# Side-chain changes in a minibinder against a PaaI family thioesterase

The starting design was a 92-residue minibinder that laid a four-stranded sheet against the strands of its target, a PaaI family thioesterase. All structures here were computed, and every effect on binding is a prediction rather than a measurement.

Target sequence: MDGGGENLGGPQLVTEGEWAGWRTWRGSDPFEDQSGPFYFRDEDDGTVRCAFRAEKKHMNGGGFMHGGCMMTFADFCLFAIGWKALKDTRAVTVSLNGEFVGPAAVGDLIEATGEIVRDGGSLLFVRGVLSTGGRAMLSFSGVVKKIRSR

Starting binder: DDDAIDDFVDEAEDFLREFLDDGADFETFVFDLSEDDDDDDGDDVVLVRLTRIDPDDDDSIRVVVVIFKDGVLQNYNMNVDEFRDFLRDLRR

Predicted structure:
């Protein structure tokens, strides 16, 4: 049962390269291994920042980032922003809503910031914005359901 | 006669008015529908997100409403006029 971004082994700390100090689920999420890589890190102010570098594989036929890629990354962001709240808990996406407000192209640094707006007993509510170079691309919100073990 | 729903509608109307007056591009409002905020049963919530798709066109504003109440999740995507009607209908 995977709702995109299930945290089966916990995120790995990247130790080398451009993304040193960021976390990723690479190697643990087959869809994101293909569509990513995607990264996140905790900020000093308690928020979570998510990011990846846009590549040719992320583009639609017109040379701009595919809306589906933006939604895939937004789904990743739900789990990354909520990662401490979802620690040791299986979880699935049950709602993801987004409004596309701007494009991105190859080479752009895609970033997201957001917050948990409600952490309930069974549901986690998250909102965020994707941007590149300070220009908004997608405004999103989503709901993640925590799955209780038997 | 649900006081939490009436309070939500009042706050949502103020929230919408402020959004329209301020010209902001994105705003989110969350309202707790739970009676006992300290208990784990308090998952009942409404999230309202407003997005101005075209900054020069108020007709482009999208309103997303996500309601979780009594174990049921509902999603709506509306324009501003539909949202006003939605709020009016909630008042009875």
């Amino acid at each position: 049962m995977d709702g995109g971004g299930e945290n089966l082994g916990g995120p790995q700390l990247v130790t080398e390269g451009e993304w040193a100090g960021w976390r990723t689920w690479r190697g643990s999420d087959p869809f994101e291994d293909q569509s990513g890589p995607f990264y996140f890190r905790d900020e000093d102010d308690g928020t979570v920042r998510c990011a990846f570098r846009a590549e040719k594989k992320h583009m639609n036929g017109g040379g701009f980032m595919h809306g589906g890629c933006m939604m895939t990354f937004a789904d990743f962001c739900l789990f990354a922003i909520g990662w401490k709240a979802l620690k040791d808990t299986r979880a699935v996406t049950v709602s993801l809503n987004g409004e596309f407000v701007g494009p991105a192209a190859v080479g752009d640094l895609i970033e997201a910031t957001g917050e948990i707006v409600r952490d309930g007993g069974s549901l986690l509510f998250v909102r965020g914005v994707l941007s590149t170079g300070g220009r908004a691309m997608l405004s999103f919100s989503g709901v993640v359901k925590k799955i209780r073990s038997r | 006669d649900d006081d939490a729903i009436d309070d939500f509608v009042d706050e949502a109307e103020d929230f919408l008015r402020e959004f329209l007056d301020d010209g902001a591009d994105f705003e989110t409002f969350v309202f707790d529908l739970s009676e006992d905020d300290d208990d784990d049963d308090g998952d009942d919530v409404v999230l309202v997100r407003l997005t101005r798709i075209d900054p020069d066109d108020d007709d482009s504003i999208r309103v997303v409403v996500v309601i979780f109440k009594d174990g049921v999740l509902q999603n709506y995507n509306m324009n501003v006029d539909e949202f006003r009607d939605f709020l009016r209908d909630l008042r009875r």

The binder's first strand placed Phe26, Thr28 and Val30 against the target's Ala136, Arg127 and Val117, respectively, and Asp32 formed a salt bridge with target Arg118. In the following loop, Asp43 hydrogen-bonded to the target's turn at Gly121 and Ser122. From the second strand, Arg49 and Thr51 reached a polar patch around target Glu99 and Ser139. The third strand set Phe68 on target Leu123, and the fourth offered Asn75 to target Ser95 and Asn97.

Each mutant carried changes to the binder and was compared with the parent, meaning the best design up to that point.

1. Changing Asp32 to Gln and Val45 to Phe decreased predicted affinity. The neutral glutamine gave up the salt bridge and only grazed target Arg118. Phe45 added target Leu123 to the valine's contact with Phe125, but binder Asp43, Leu47 and Asn75 lost interactions. Either the missing charge or the bulky ring could have been responsible.

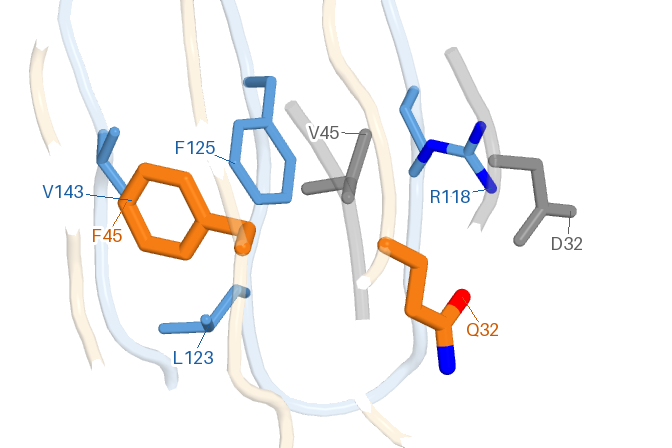
Val45 to Phe and Asp32 to Gln beside target Arg118, Leu123, Phe125 and Val143, with old side chains gray, new ones orange and target residues blue. These views use one predicted model apiece and draw its polar contacts as dashes; the text counts only contacts that most of the models share.

2. With Val64 to Ala and Phe68 to Met, the modelled interface improved greatly. Both positions lay in the third strand. Ala64 withdrew from target Asn97, while Met68 reached target Phe125 as well as Leu123, perhaps because a flexible chain fitted them better than a rigid ring. Binder Asp43 also gained a hydrogen bond to the backbone of target Leu123, and binder Asn77 one to target Glu99. The two changes shared the credit, and this mutant became the parent.

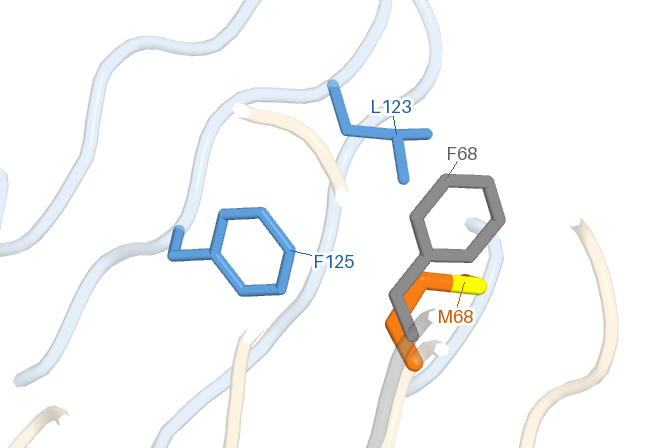
Phe68 to Met beside target Leu123 and Phe125.

3. Predicted affinity decreased with Asp43 to Asn and Asn75 to Tyr. The aspartate had bonded to the backbone of target Gly121, Ser122 and Leu123; of these backbone bonds, asparagine kept only the one to Leu123. A carboxylate can accept hydrogen bonds on both oxygens, which may have suited this turn better. Tyr75 rested against target Asn97 but lost the hydrogen bond to it. Neither change was kept.

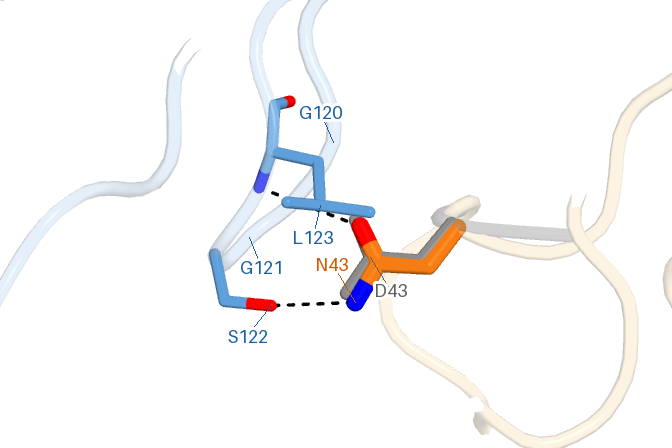
Asp43 to Asn at the target turn from Gly120 to Leu123.

4. Thr28 to Asn, paired with Ser34 to Asn, made the modelled interface deteriorate sharply. Asn28 still lay against target Arg127, and Asn34, in a loop position previously without steady contact, brushed target Arg118. Elsewhere, binder Leu47 left target Ser141 and binder Met68 left target Phe125. Threonine's branched side chain favors a strand, so its removal may have unsettled the sheet.

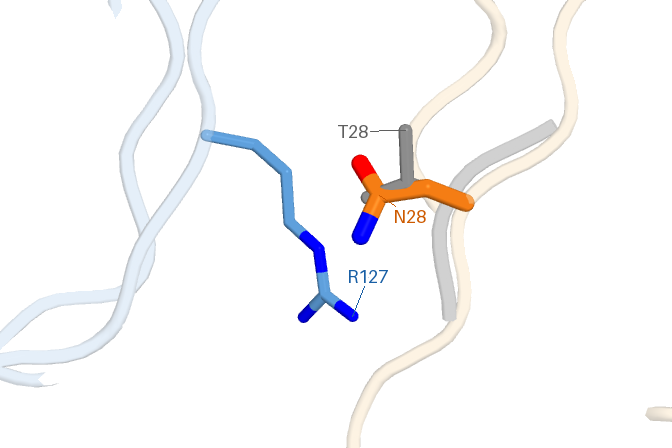
Thr28 to Asn beside target Arg127.

5. The mutant combining Phe31 to Val with Ser34 to Asn showed a decrease in predicted affinity. Position 31, in the first strand, had no lasting contact with the target in either form, and Asn34 again only skimmed target Arg118. The contacts did not explain the decrease, although losing a large ring might have disturbed the binder's own packing.

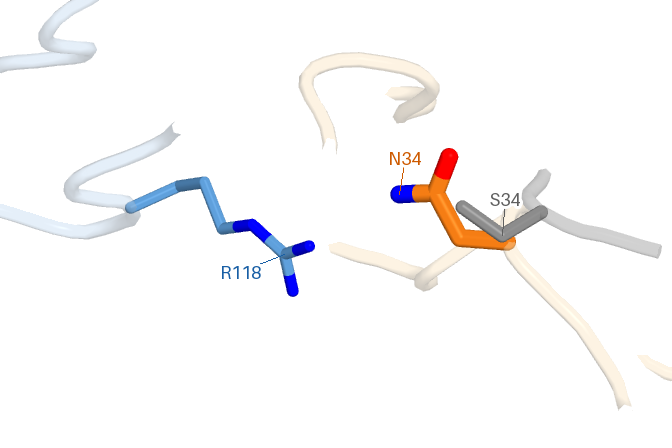
Ser34 to Asn near target Arg118.

6. Asp25 to Glu and Val30 to Leu left predicted affinity essentially unchanged. Neither acid at loop position 25 engaged the target. The longer Leu30 touched target Arg118 in addition to Val117, while binder Leu47 lost its contact with target Ser141. The parent was retained.

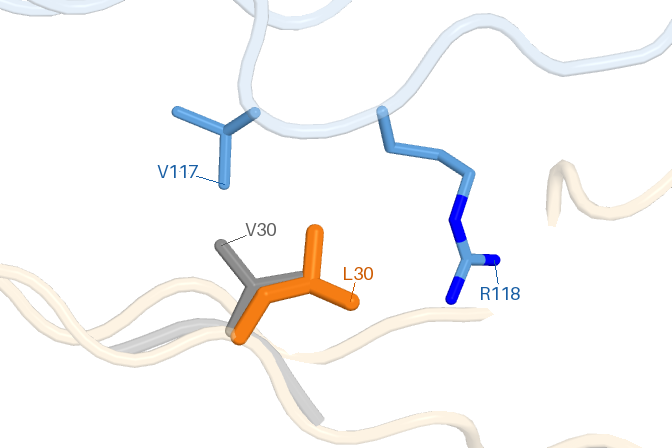
Val30 to Leu beside target Val117 and Arg118.

7. A large decrease in predicted affinity followed Thr28 to Asn and Arg49 to Asn. Asn28 gained a hydrogen bond to target Glu115. The short Asn49 bonded to target Arg127 and Ser141 but gave up the arginine's salt bridge with Glu99 and its contacts with Asn97 and Phe140. Binder Thr51 also lost its bond to target Glu99. Both mutants containing Asn28 had now fared very poorly, casting suspicion on that change without isolating it.

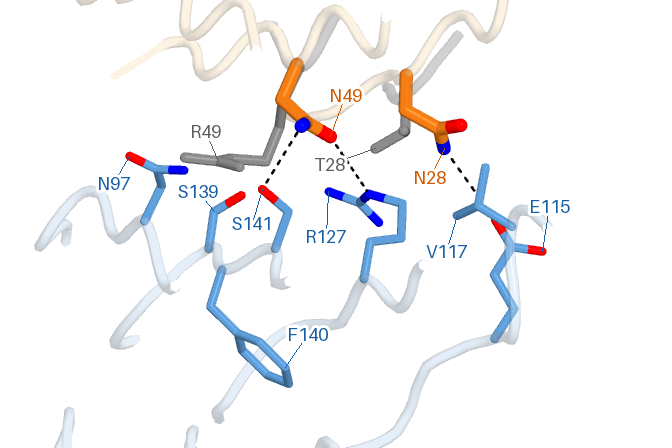
Arg49 to Asn and Thr28 to Asn among target Asn97, Glu115, Arg127, Ser139 and Ser141.

8. The modelled interface improved with Leu47 to Met and Val66 to Thr. In the second strand, Met47 kept the contact with target Ser141 and extended to Phe125, a reach plausibly allowed by its unbranched chain. Position 66, in the third strand, stayed at the fringe of target Asn97 and Val143. Binder Arg49 and Asn75 gained hydrogen bonds to target Ser139 and Ser95, respectively. Both changes were carried forward.

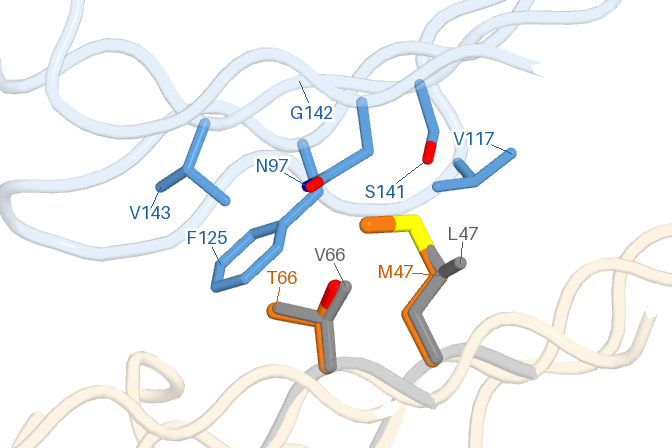
Leu47 to Met and Val66 to Thr near target Asn97, Phe125, Ser141 and Val143.

9. Val30 to Leu together with Arg49 to Asn made no clear difference to the modelled interface. Leu30 covered target Val117 and Arg118, as valine did in this parent, and binder Thr28 and Met47 gained contact with Val117. Asn49 reduced the arginine's network to a hydrogen bond with target Ser139. Arginine therefore seemed dispensable here, unless the added packing offset its loss. The parent stayed in place.

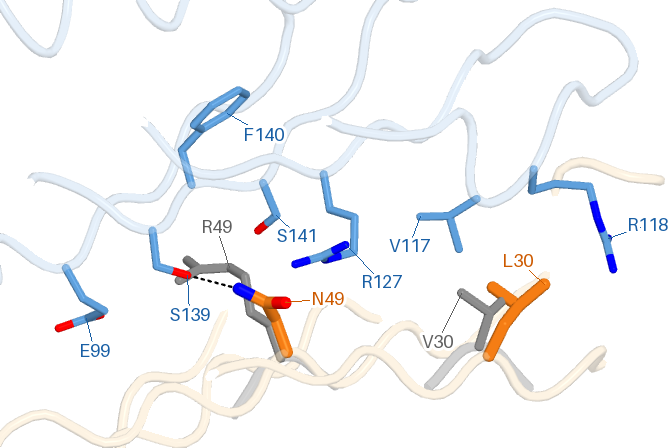
Arg49 to Asn and Val30 to Leu near target Val117, Arg118, Ser139 and Ser141.

10. When Val30 to Leu was combined with Arg49 to Trp, predicted affinity decreased. Leu30 behaved as before. Trp49 lay against target Arg127, Phe140 and Ser141 and bonded to Ser139 and the Phe140 backbone, but binder Thr28 lost target Arg127 and binder Met47 lost target Ser141. Only position 49 differed from the previous mutant, so tryptophan was the poorer choice, probably because its ring crowded its neighbors.

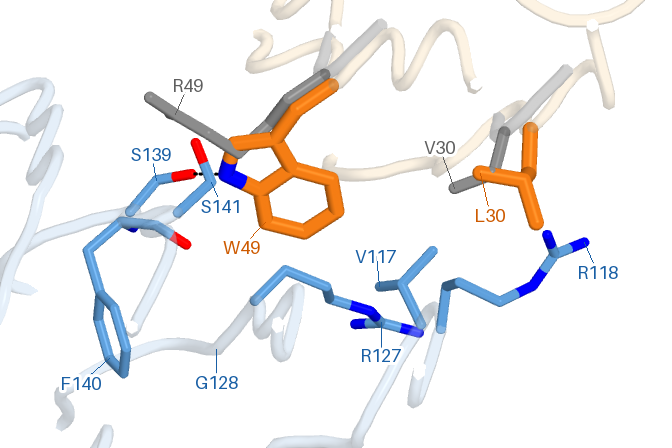
Arg49 to Trp and Val30 to Leu near target Val117, Arg118, Arg127, Phe140 and Ser141.

11. The modelled interface deteriorated markedly with Phe26 to Leu and Arg62 to Pro. Phenylalanine had spanned target Val129, Ala136 and Ser139, whereas leucine reached only Val129. Pro62 all but lost the contact with target Glu99 and, lacking a backbone NH, may have distorted the third strand. Hydrogen bonds from binder Arg49 and Thr51 to target Ser139 also disappeared.

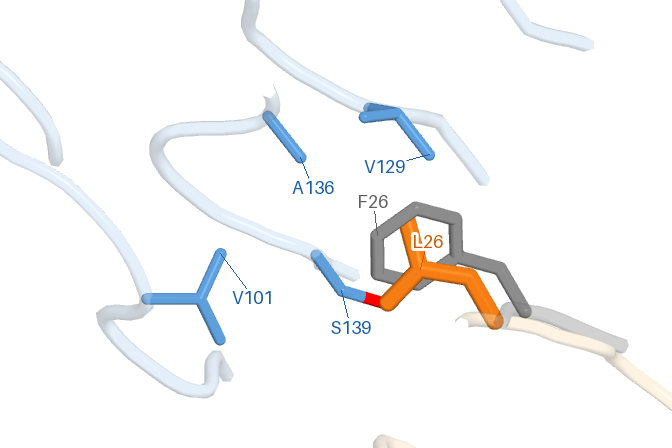
Phe26 to Leu beside target Val101, Val129, Ala136 and Ser139.

12. Predicted affinity increased with Val30 to Leu and Met68 to Val. Each new residue kept its predecessor's partners: target Val117 and Arg118 for Leu30, and target Leu123 and Phe125 for Val68. Binder Thr28 and Met47 again reached target Val117, and binder Leu73 now met target Ser95. Since Leu30 had brought no net gain in earlier pairings, the compact, strand-favoring Val68 was the likelier contributor, though it was not tested alone. This mutant became the parent.

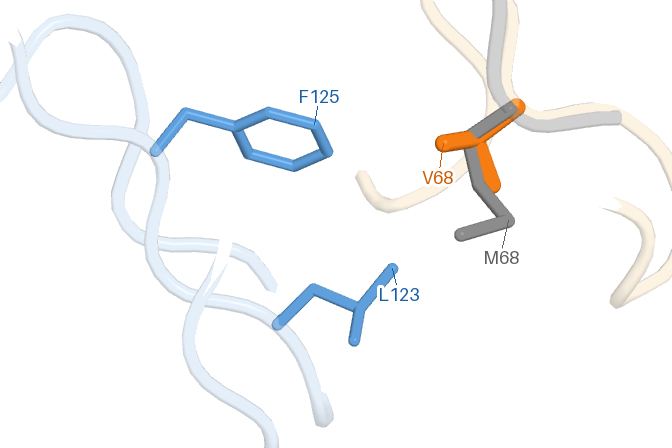
Met68 to Val beside target Leu123 and Phe125.

13. Replacing two acids, Asp32 to His and Asp43 to Ser, decreased predicted affinity. His32 touched and hydrogen-bonded to target Arg118 but made no salt bridge. Ser43 lost hold of the target's turn from Gly121 to Leu123, and binder Asp41 and Gly42 lost their backbone bonds to the target. A new bond from Asp41 to target Ser122 apparently did not compensate.

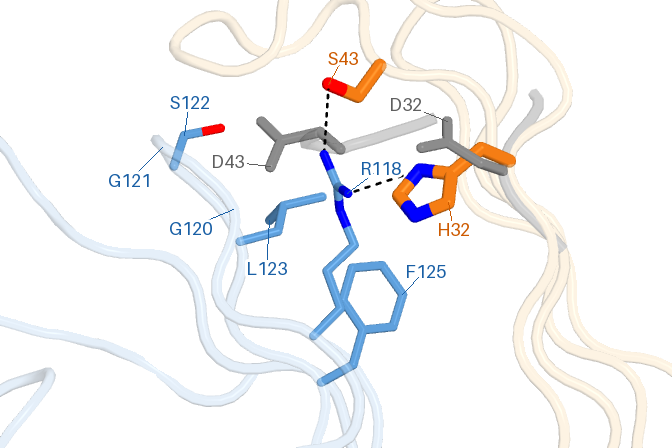
Asp43 to Ser and Asp32 to His near target Arg118 and the turn from Gly120 to Leu123.

14. Phe26 to Leu and Gly42 to His caused the modelled interface to deteriorate. Leu26 again held target Val129 while losing Ala136 and Ser139. His42 preserved the loop's backbone bond to target Arg118. The missing ring was the more visible explanation, although replacing a flexible glycine could also have carried a cost.

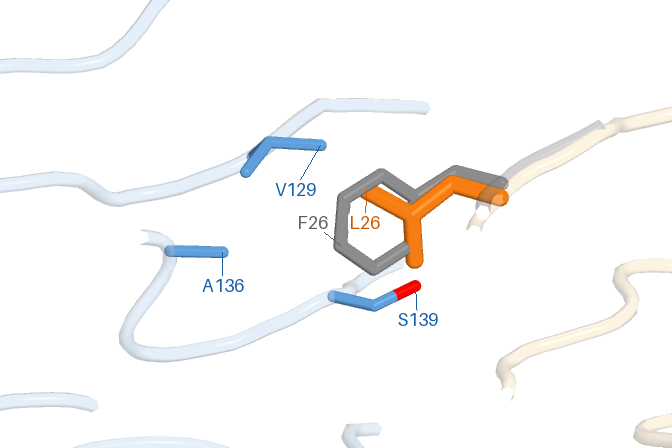
Phe26 to Leu beside target Val129, Ala136 and Ser139.

15. With Phe29 to Leu and Thr51 to Val, predicted affinity held about level. Position 29, in the first strand, made no steady target contact either way. Val51, similar in shape to threonine, still sat against target Glu99 and Ser139 but could not hydrogen-bond to the serine. Binder Arg49 lost its bonds to the target backbone, and binder Met47 left target Phe125. These losses had little apparent cost, and the parent was retained.

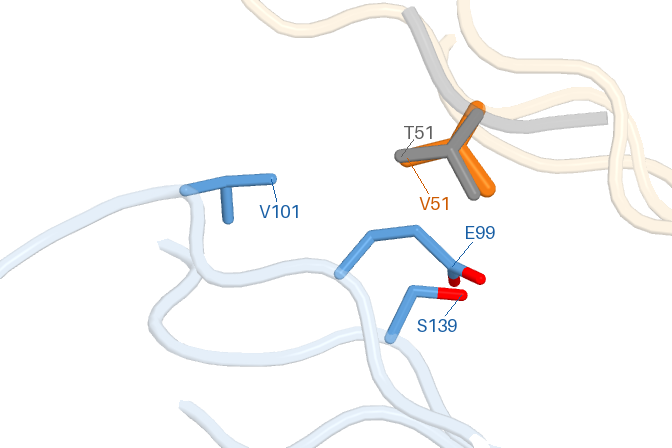
Thr51 to Val beside target Glu99, Val101 and Ser139.

The best design was mutant 12, which differed from the start by Val30 to Leu, Leu47 to Met, Val64 to Ala, Val66 to Thr and Phe68 to Val. Its predicted affinity was far higher than the starting design's, and its interface was modelled with confidence.

Final binder: DDDAIDDFVDEAEDFLREFLDDGADFETFLFDLSEDDDDDDGDDVVMVRLTRIDPDDDDSIRVAVTIVKDGVLQNYNMNVDEFRDFLRDLRR

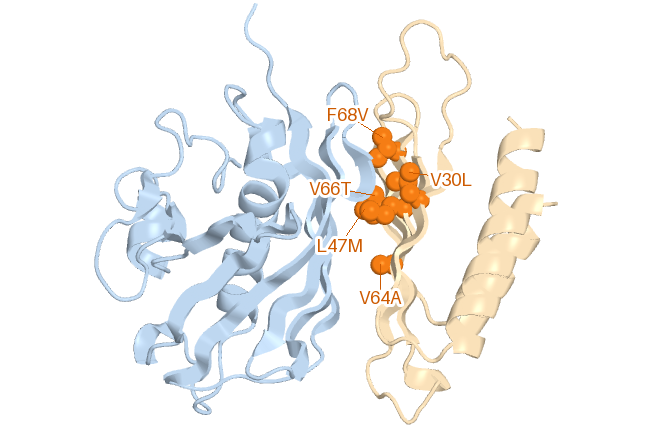
The final complex, with the target pale blue, the binder pale orange and side chains that differ from the start shown as orange spheres.

The predictions favored a binder sheet that covered target Val117, Leu123 and Phe125 with moderately sized aliphatic side chains: leucine or valine at binder position 30, methionine at 47 and valine at 68, accompanied by Ala64 and Thr66. They also favored keeping Phe26 over target Val129 and Ala136, Thr28 against target Arg127, Asp32 opposite target Arg118, Asp43 at the target's turn, and Asn75 bonded to target Ser95 and Asn97. The polar patch around target Ser139 seemed more forgiving, tolerating asparagine at binder position 49 in one pairing and valine at 51 in another.

The modelled results argued against adding large rings at binder positions 45, 49 or 75, removing the charge at 32 or 43, shrinking Phe26, and placing asparagine at 28 or proline at 62. Because the changes came in pairs, most of these preferences remained inferences about the individual positions.